# Reshaping a minibinder against a bacteriocin immunity protein

A tryptophan in a loop marked the binding site on this target, a bacteriocin immunity protein from Pseudomonadota. With the tyrosine next door, it offered a broad aromatic surface to a helical minibinder of 94 residues. All structures and binding changes here were computed, and none was checked by measurement.

Target sequence: MTRDELVALVARICNGEDTEDHALLRQAQDATPNGEISDLIYWSKRPMTPEEIVDEALKRGEEWRRIQL

Starting binder: SLEKIKILLKMRKAMKNMEKSAQRISNELKKEHGEELSKEEIMEMLMEAVLSGRIDEVSRELSKGSKVIKDLIMNFTVDFKKFHFLMNQLEALN

This is the structural model for those sequences.
């Protein structure tokens, strides 16, 4: 999944297009391992754009992988 | 206002989804483990776990290794976080 596709996916989630079982969110989580993307969407302390959410989720995933020994 | 009404409707939907997930968790726990926890008890337990930052620990303990229950707890958690997010938006309009 490209970054632009992921941004579009997150935008759909923010627009309320997800299923009751959160199928779109699960796809976004699979694309951003350890990115905490559900918290960035729903538990964030400030409003974030879909682009900011994706970039932060990717950054957190990379930071997590760097910490692993 | 129309904006407030739209937020309230989304909050109601999130709450209904939480109740549905909690009822399914209750049913699965009874079916798989004979555990008698009501929908209301599960909702209270999970909401407190999210607010206290203990949802991962509580999810492991409550699911007892069941992927079905773990997925239902995840659904509940997302809907509760969404409900809370919407409540904050509503407050900001006042």
């Amino acid at each position: 999944m490209t970054r632009d596709e992921l941004v579009a996916l997150v935008a759909r989630i923010c627009n309320g297009e997800d299923t009751e079982d959160h199928a779109l969110l699960r796809q976004a989580q699979d694309a951003t391992p350890n990115g905490e993307i559900s918290d960035l969407i729903y538990w964030s302390k400030r409003p974030m754009t879909p682009e900011e959410i994706v970039d932060e989720a990717l950054k957190r995933g990379e930071e997590w992988r760097r910490i692993q020994l | 206002s129309l904006e407030k009404i739209k937020i309230l409707l989304k909050m109601r939907k999130a709450m209904k989804n939480m109740e549905k997930s909690a009822q399914r968790i209750s049913n699965e726990l009874k079916k798989e483990h004979g555990e008698e926890l009501s929908k209301e008890e599960i909702m209270e337990m999970l909401m407190e776990a999210v607010l206290s930052g203990r949802i991962d620990e509580v999810s492991r303990e409550l699911s007892k290794g069941s992927k079905v229950i773990k997925d239902l707890i995840m659904n509940f958690t997302v809907d509760f976080k969404k409900f809370h997010f919407l409540m904050n938006q509503l407050e900001a309009l006042n």

In the starting model, the binder's helix 4 made most of the contacts. Its K81, K82 and H84 lay against the target's aromatic pair, Y42 and W43, while its D71, M74, N75, V78 and D79 covered the target's H22, L25 and R26. From helix 2, V50 and L51 leaned on the tryptophan, and from helix 1, K13 and K20 formed salt bridges with target E20. This design was the first running best.

## 1. K20N and K81R

Where K20N and K81R were made, the binder's predicted affinity dropped steeply. K20 had paired with target E20, while K81 had paired with target D39 and rested on the aromatic pair. The mutant could not be placed reliably, so the cause might have been the lost charge, arginine's broader tip, or both.

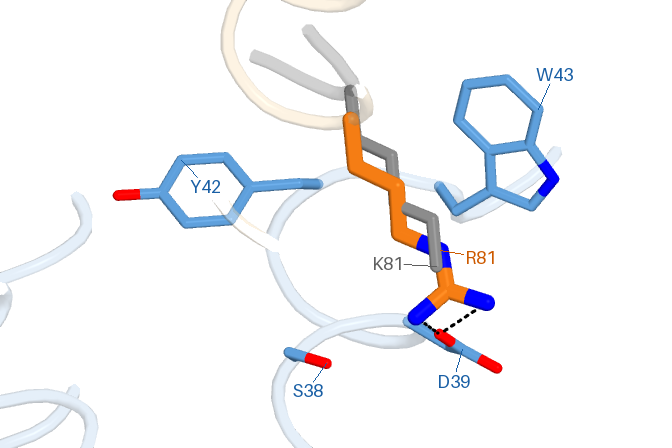
K81R near target S38, D39, Y42 and W43, with the old side chain gray, the new one orange and target residues blue. Throughout, dashed lines are the polar contacts of just the one model drawn; the text goes by what most predictions agree on, which may be fewer bonds.

## 2. D71E and N75E

With D71E and N75E, the modelled affinity stayed about where it was. Both original residues had bonded to target R26, and N75 had also touched target H22. Neither glutamate held a steady contact, and binder M74 came off R26. New packing by binder K13 and F85 may have compensated. The swaps were not kept.

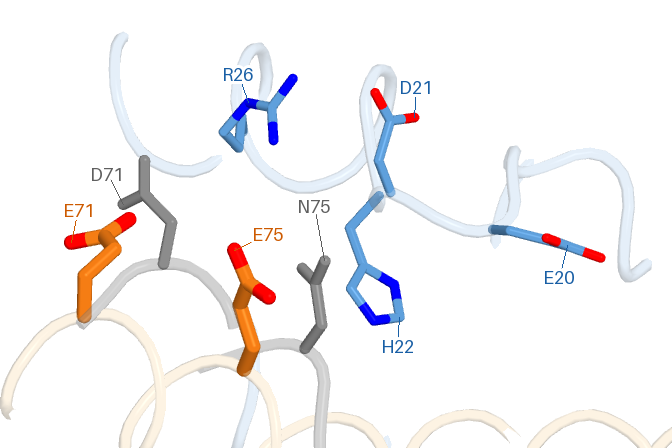
D71E and N75E beside target E20, D21, H22 and R26.

## 3. K13Y

For the binder carrying K13Y, association was predicted to be less favorable than for the running best. The helix 1 lysine had formed a salt bridge with target E20, whereas tyrosine only grazed it. A neutral ring was probably a poorer partner for that carboxylate.

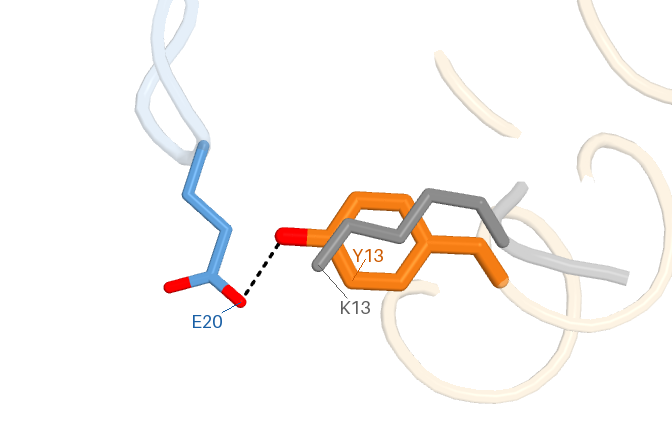
K13Y beside target E20.

## 4. D79E

Where D79E was made, the computed affinity fell sharply. D79, on helix 4, had hydrogen-bonded to target H22, and the mutant had no dependable binding pose. Glutamate has the same charge but one more methylene, which suggested that side-chain length mattered here.

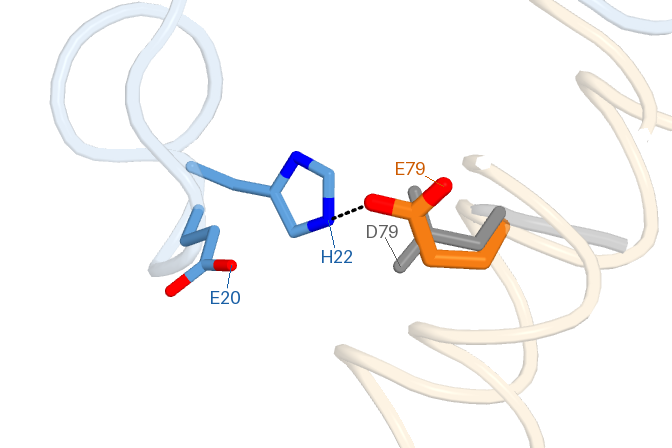
D79E near target E20 and H22.

## 5. N17K and K82Y

With N17K and K82Y, the expected affinity fell a long way. N17, on helix 1, had just brushed target E20, and K82, on helix 4, had rested against target Y42. A rigid ring may have fitted less well than lysine's flexible chain, but the mutant's placement was uncertain and neither swap was tested alone.

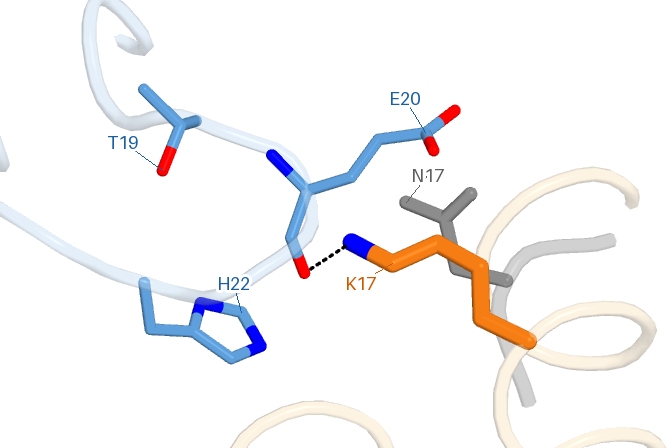
N17K near target T19, E20 and H22.

## 6. K13N and K81Y

For the mutant carrying K13N and K81Y, modelled association was strongly disfavored relative to the running best. Each swap removed a lysine that had paired with a target acid, E20 and D39 respectively. No convincing complex emerged, though losing positive charge opposite those acids was a plausible cause.

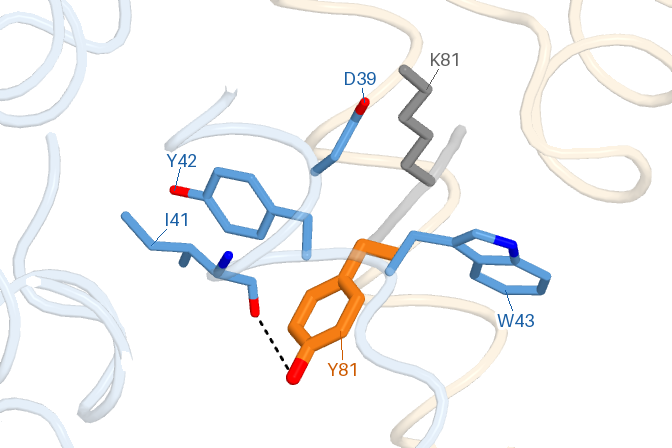
K81Y among target D39, I41, Y42 and W43.

## 7. D79S and K82L

Where D79S and K82L were made, predicted affinity plunged. These helix 4 positions had supplied a hydrogen bond to target H22 and packing against target Y42. Serine may have been too short, or branched leucine the wrong shape, but no trustworthy pose was available to tell.

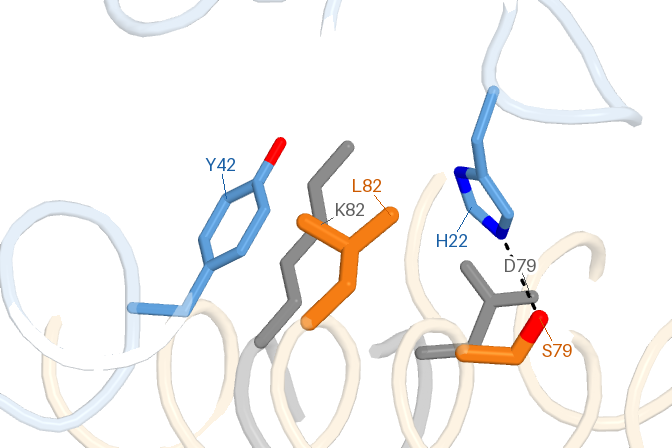
D79S and K82L beside target H22 and Y42.

## 8. F85V

With F85V, the binder's computed affinity fell heavily. F85, on helix 4, had only skimmed target I41 and Y42, so its contacts hardly explained the loss. The mutant's position was unresolved, but valine is smaller and less comfortable in a helix, and either could have mattered.

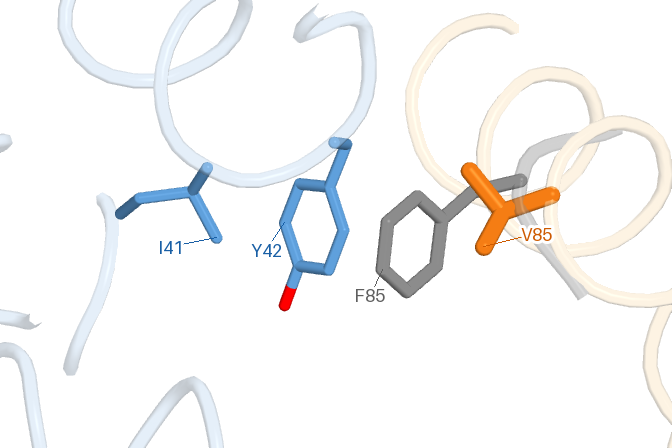
F85V near target I41 and Y42.

## 9. N17R

For the binder carrying N17R, predicted association was weaker than for the running best. Arginine lay against target E20, which asparagine had scarcely reached, but formed no salt bridge. The added contact did not account for the decline.

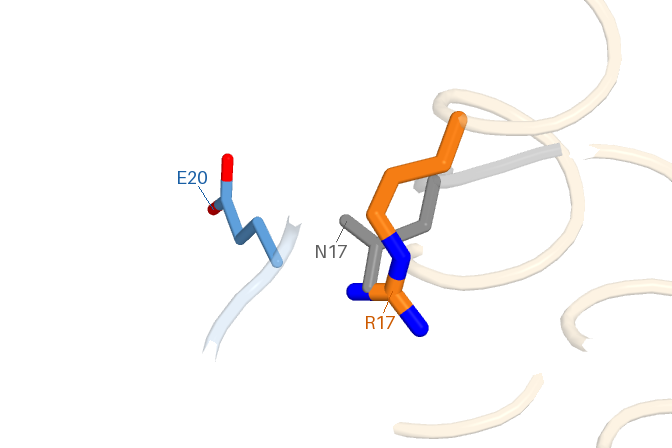
N17R beside target E20.

## 10. K20E and V78N

Where K20E and V78N were made, modelled affinity declined. K20E put an acid where lysine had paired with the target's own E20. V78N put a polar amide where valine had nestled among target H22, L25 and Y42. The new pose was uncertain, and either charge repulsion or lost hydrophobic packing could have been responsible.

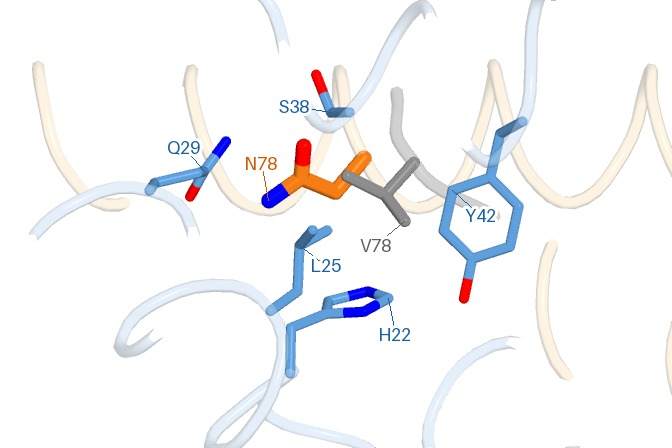
V78N among target H22, L25, Q29, S38 and Y42.

## 11. F85H

With F85H, the predicted affinity for the target rose. Histidine settled against target Y42, which phenylalanine had only brushed, although binder K13 lost its salt bridge to target E20. Unlike valine, histidine preserved a flat aromatic ring, and a compact, more polar one apparently suited this spot. The mutant became the running best.

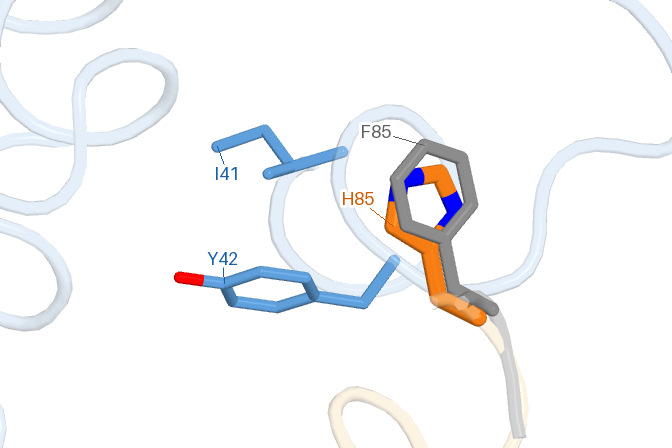
F85H near target I41 and Y42.

## 12. D71S and M74F

For the binder carrying D71S and M74F, computed association was favored over the running best. Methionine had touched only target R26, while phenylalanine spread across target L25, R26 and Q29. Serine traded aspartate's salt bridge to R26 for a hydrogen bond and kept the backbone one. Nearby on helix 4, N75 gained packing and a hydrogen bond with target D21.

The ring's wider coverage may have helped, but the swaps were never separated. Both were carried forward with F85H.

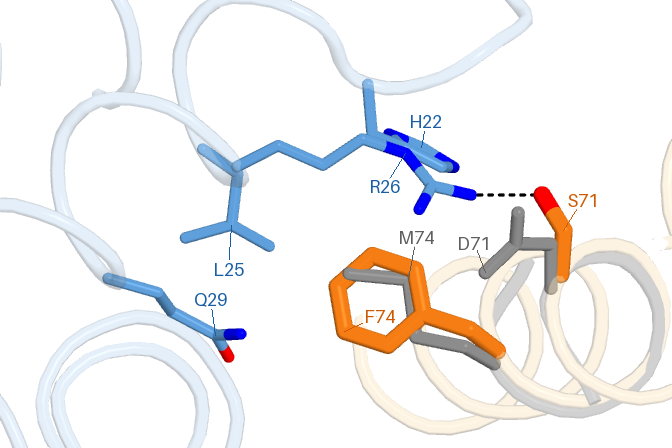
D71S and M74F beside target H22, L25, R26 and Q29.

## 13. L51Y and D79A

Where L51Y and D79A were made, expected affinity tumbled. L51, on helix 2, had leaned on target W43, where tyrosine may have been too bulky. Alanine could not reproduce D79's hydrogen bond to target H22. As with the earlier mutants that replaced D79, no reliable pose was found.

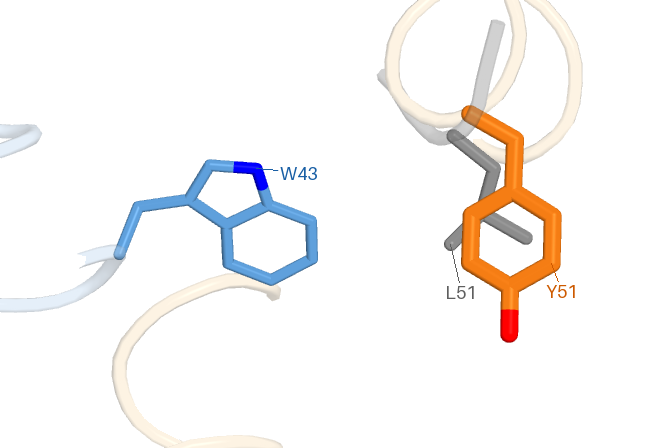
L51Y beside target W43, with the mutant laid onto the earlier design's pose.

## 14. K10R and S59N

With K10R and S59N, the modelled affinity rose. Neither K10 on helix 1 nor S59 on helix 3 had held a steady target contact. Arginine just reached target N15, asparagine stayed out of the interface, and binder N75 stopped packing against target D21. These contacts left the gain unexplained. Both swaps joined the running best.

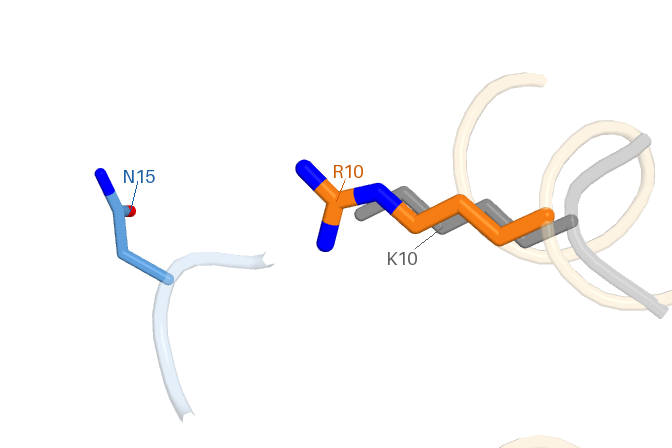
K10R near target N15.

## 15. E35I

For the binder carrying E35I, predicted association was on par with the running best. This loop position had no lasting contact with the target before or after, probably why exchanging an acid for a hydrophobic residue mattered so little. The swap was left behind.

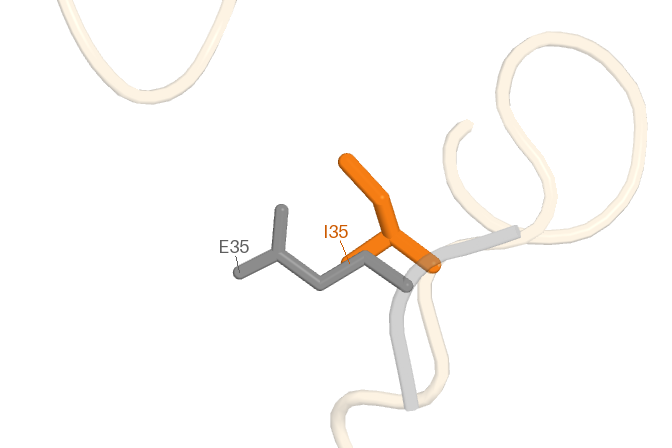
E35I, with no target residue close enough to be drawn.

## 16. N75A and H84M

Where N75A and H84M were made, computed affinity dropped sharply. N75 had rested on target H22 and hydrogen-bonded to target R26, and alanine hardly reached either. Further along helix 4, methionine kept histidine's contact with target W43, but binder L51 lost its own. Either end of the interface could have caused the decline.

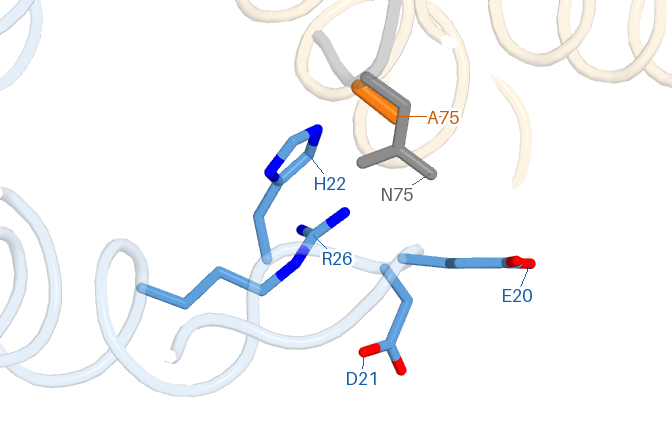
N75A near target E20, D21, H22 and R26.

## 17. R12M

With R12M, the expected affinity stayed roughly where it was. Neither side chain engaged the target steadily from this helix 1 position. Binder N75 regained its packing against target D21 without evident benefit, and the swap was not retained.

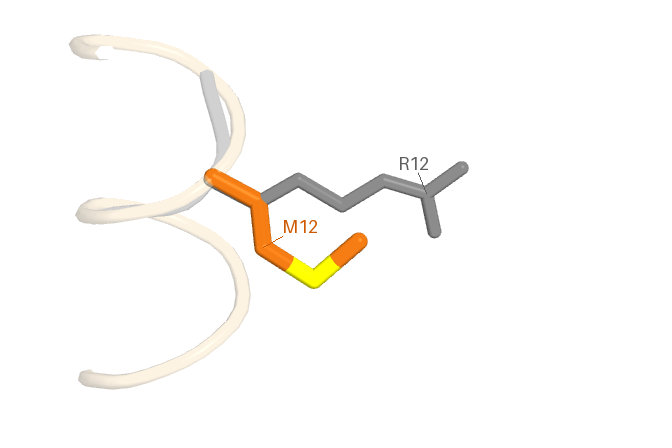
R12M, with no target residue near enough to show.

## What this target wanted

The best design carried K10R, S59N, D71S, M74F and F85H. It was predicted to bind far better than the start, with a confidently modelled interface.

Final binder: SLEKIKILLRMRKAMKNMEKSAQRISNELKKEHGEELSKEEIMEMLMEAVLSGRIDEVNRELSKGSKVIKSLIFNFTVDFKKFHHLMNQLEALN

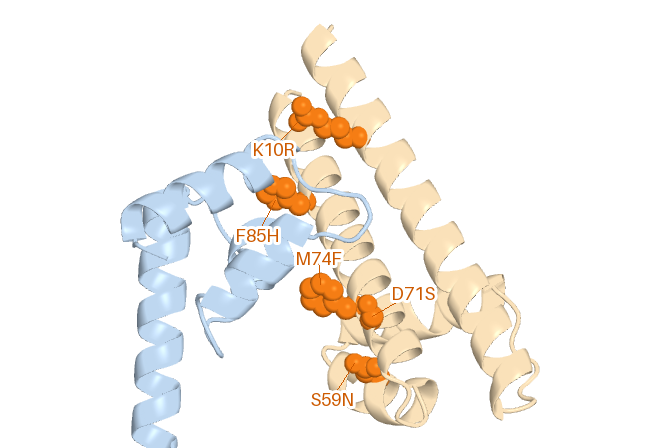
The final complex, with the target pale blue, the binder pale orange and side chains that differ from the start as orange spheres.

The predictions favored an interface built on the binder's helix 4, with a histidine ring at 85 against target Y42. They also favored serine at 71 together with phenylalanine at 74, the first bonding to target R26 and the second covering target L25, R26 and Q29. Arginine at 10 and asparagine at 59 helped as a pair, for unclear reasons.

Aspartate at 79, facing target H22, looked especially worth keeping, since even glutamate fared far worse. The best model also retained a hydrogen-bonding N75, a small hydrophobic V78, K82 against target Y42, and V50, L51 and H84 around target W43. Its K20 and K81 supplied positive charge opposite target E20 and D39. Support for these was less direct, because they were changed only in pairs or, for V50, not at all.

The predictions argued against valine at 85, tyrosine at 13 and arginine at 17, and against combinations that stripped charge from binder positions 20 or 81, replaced K82, or made position 78 polar.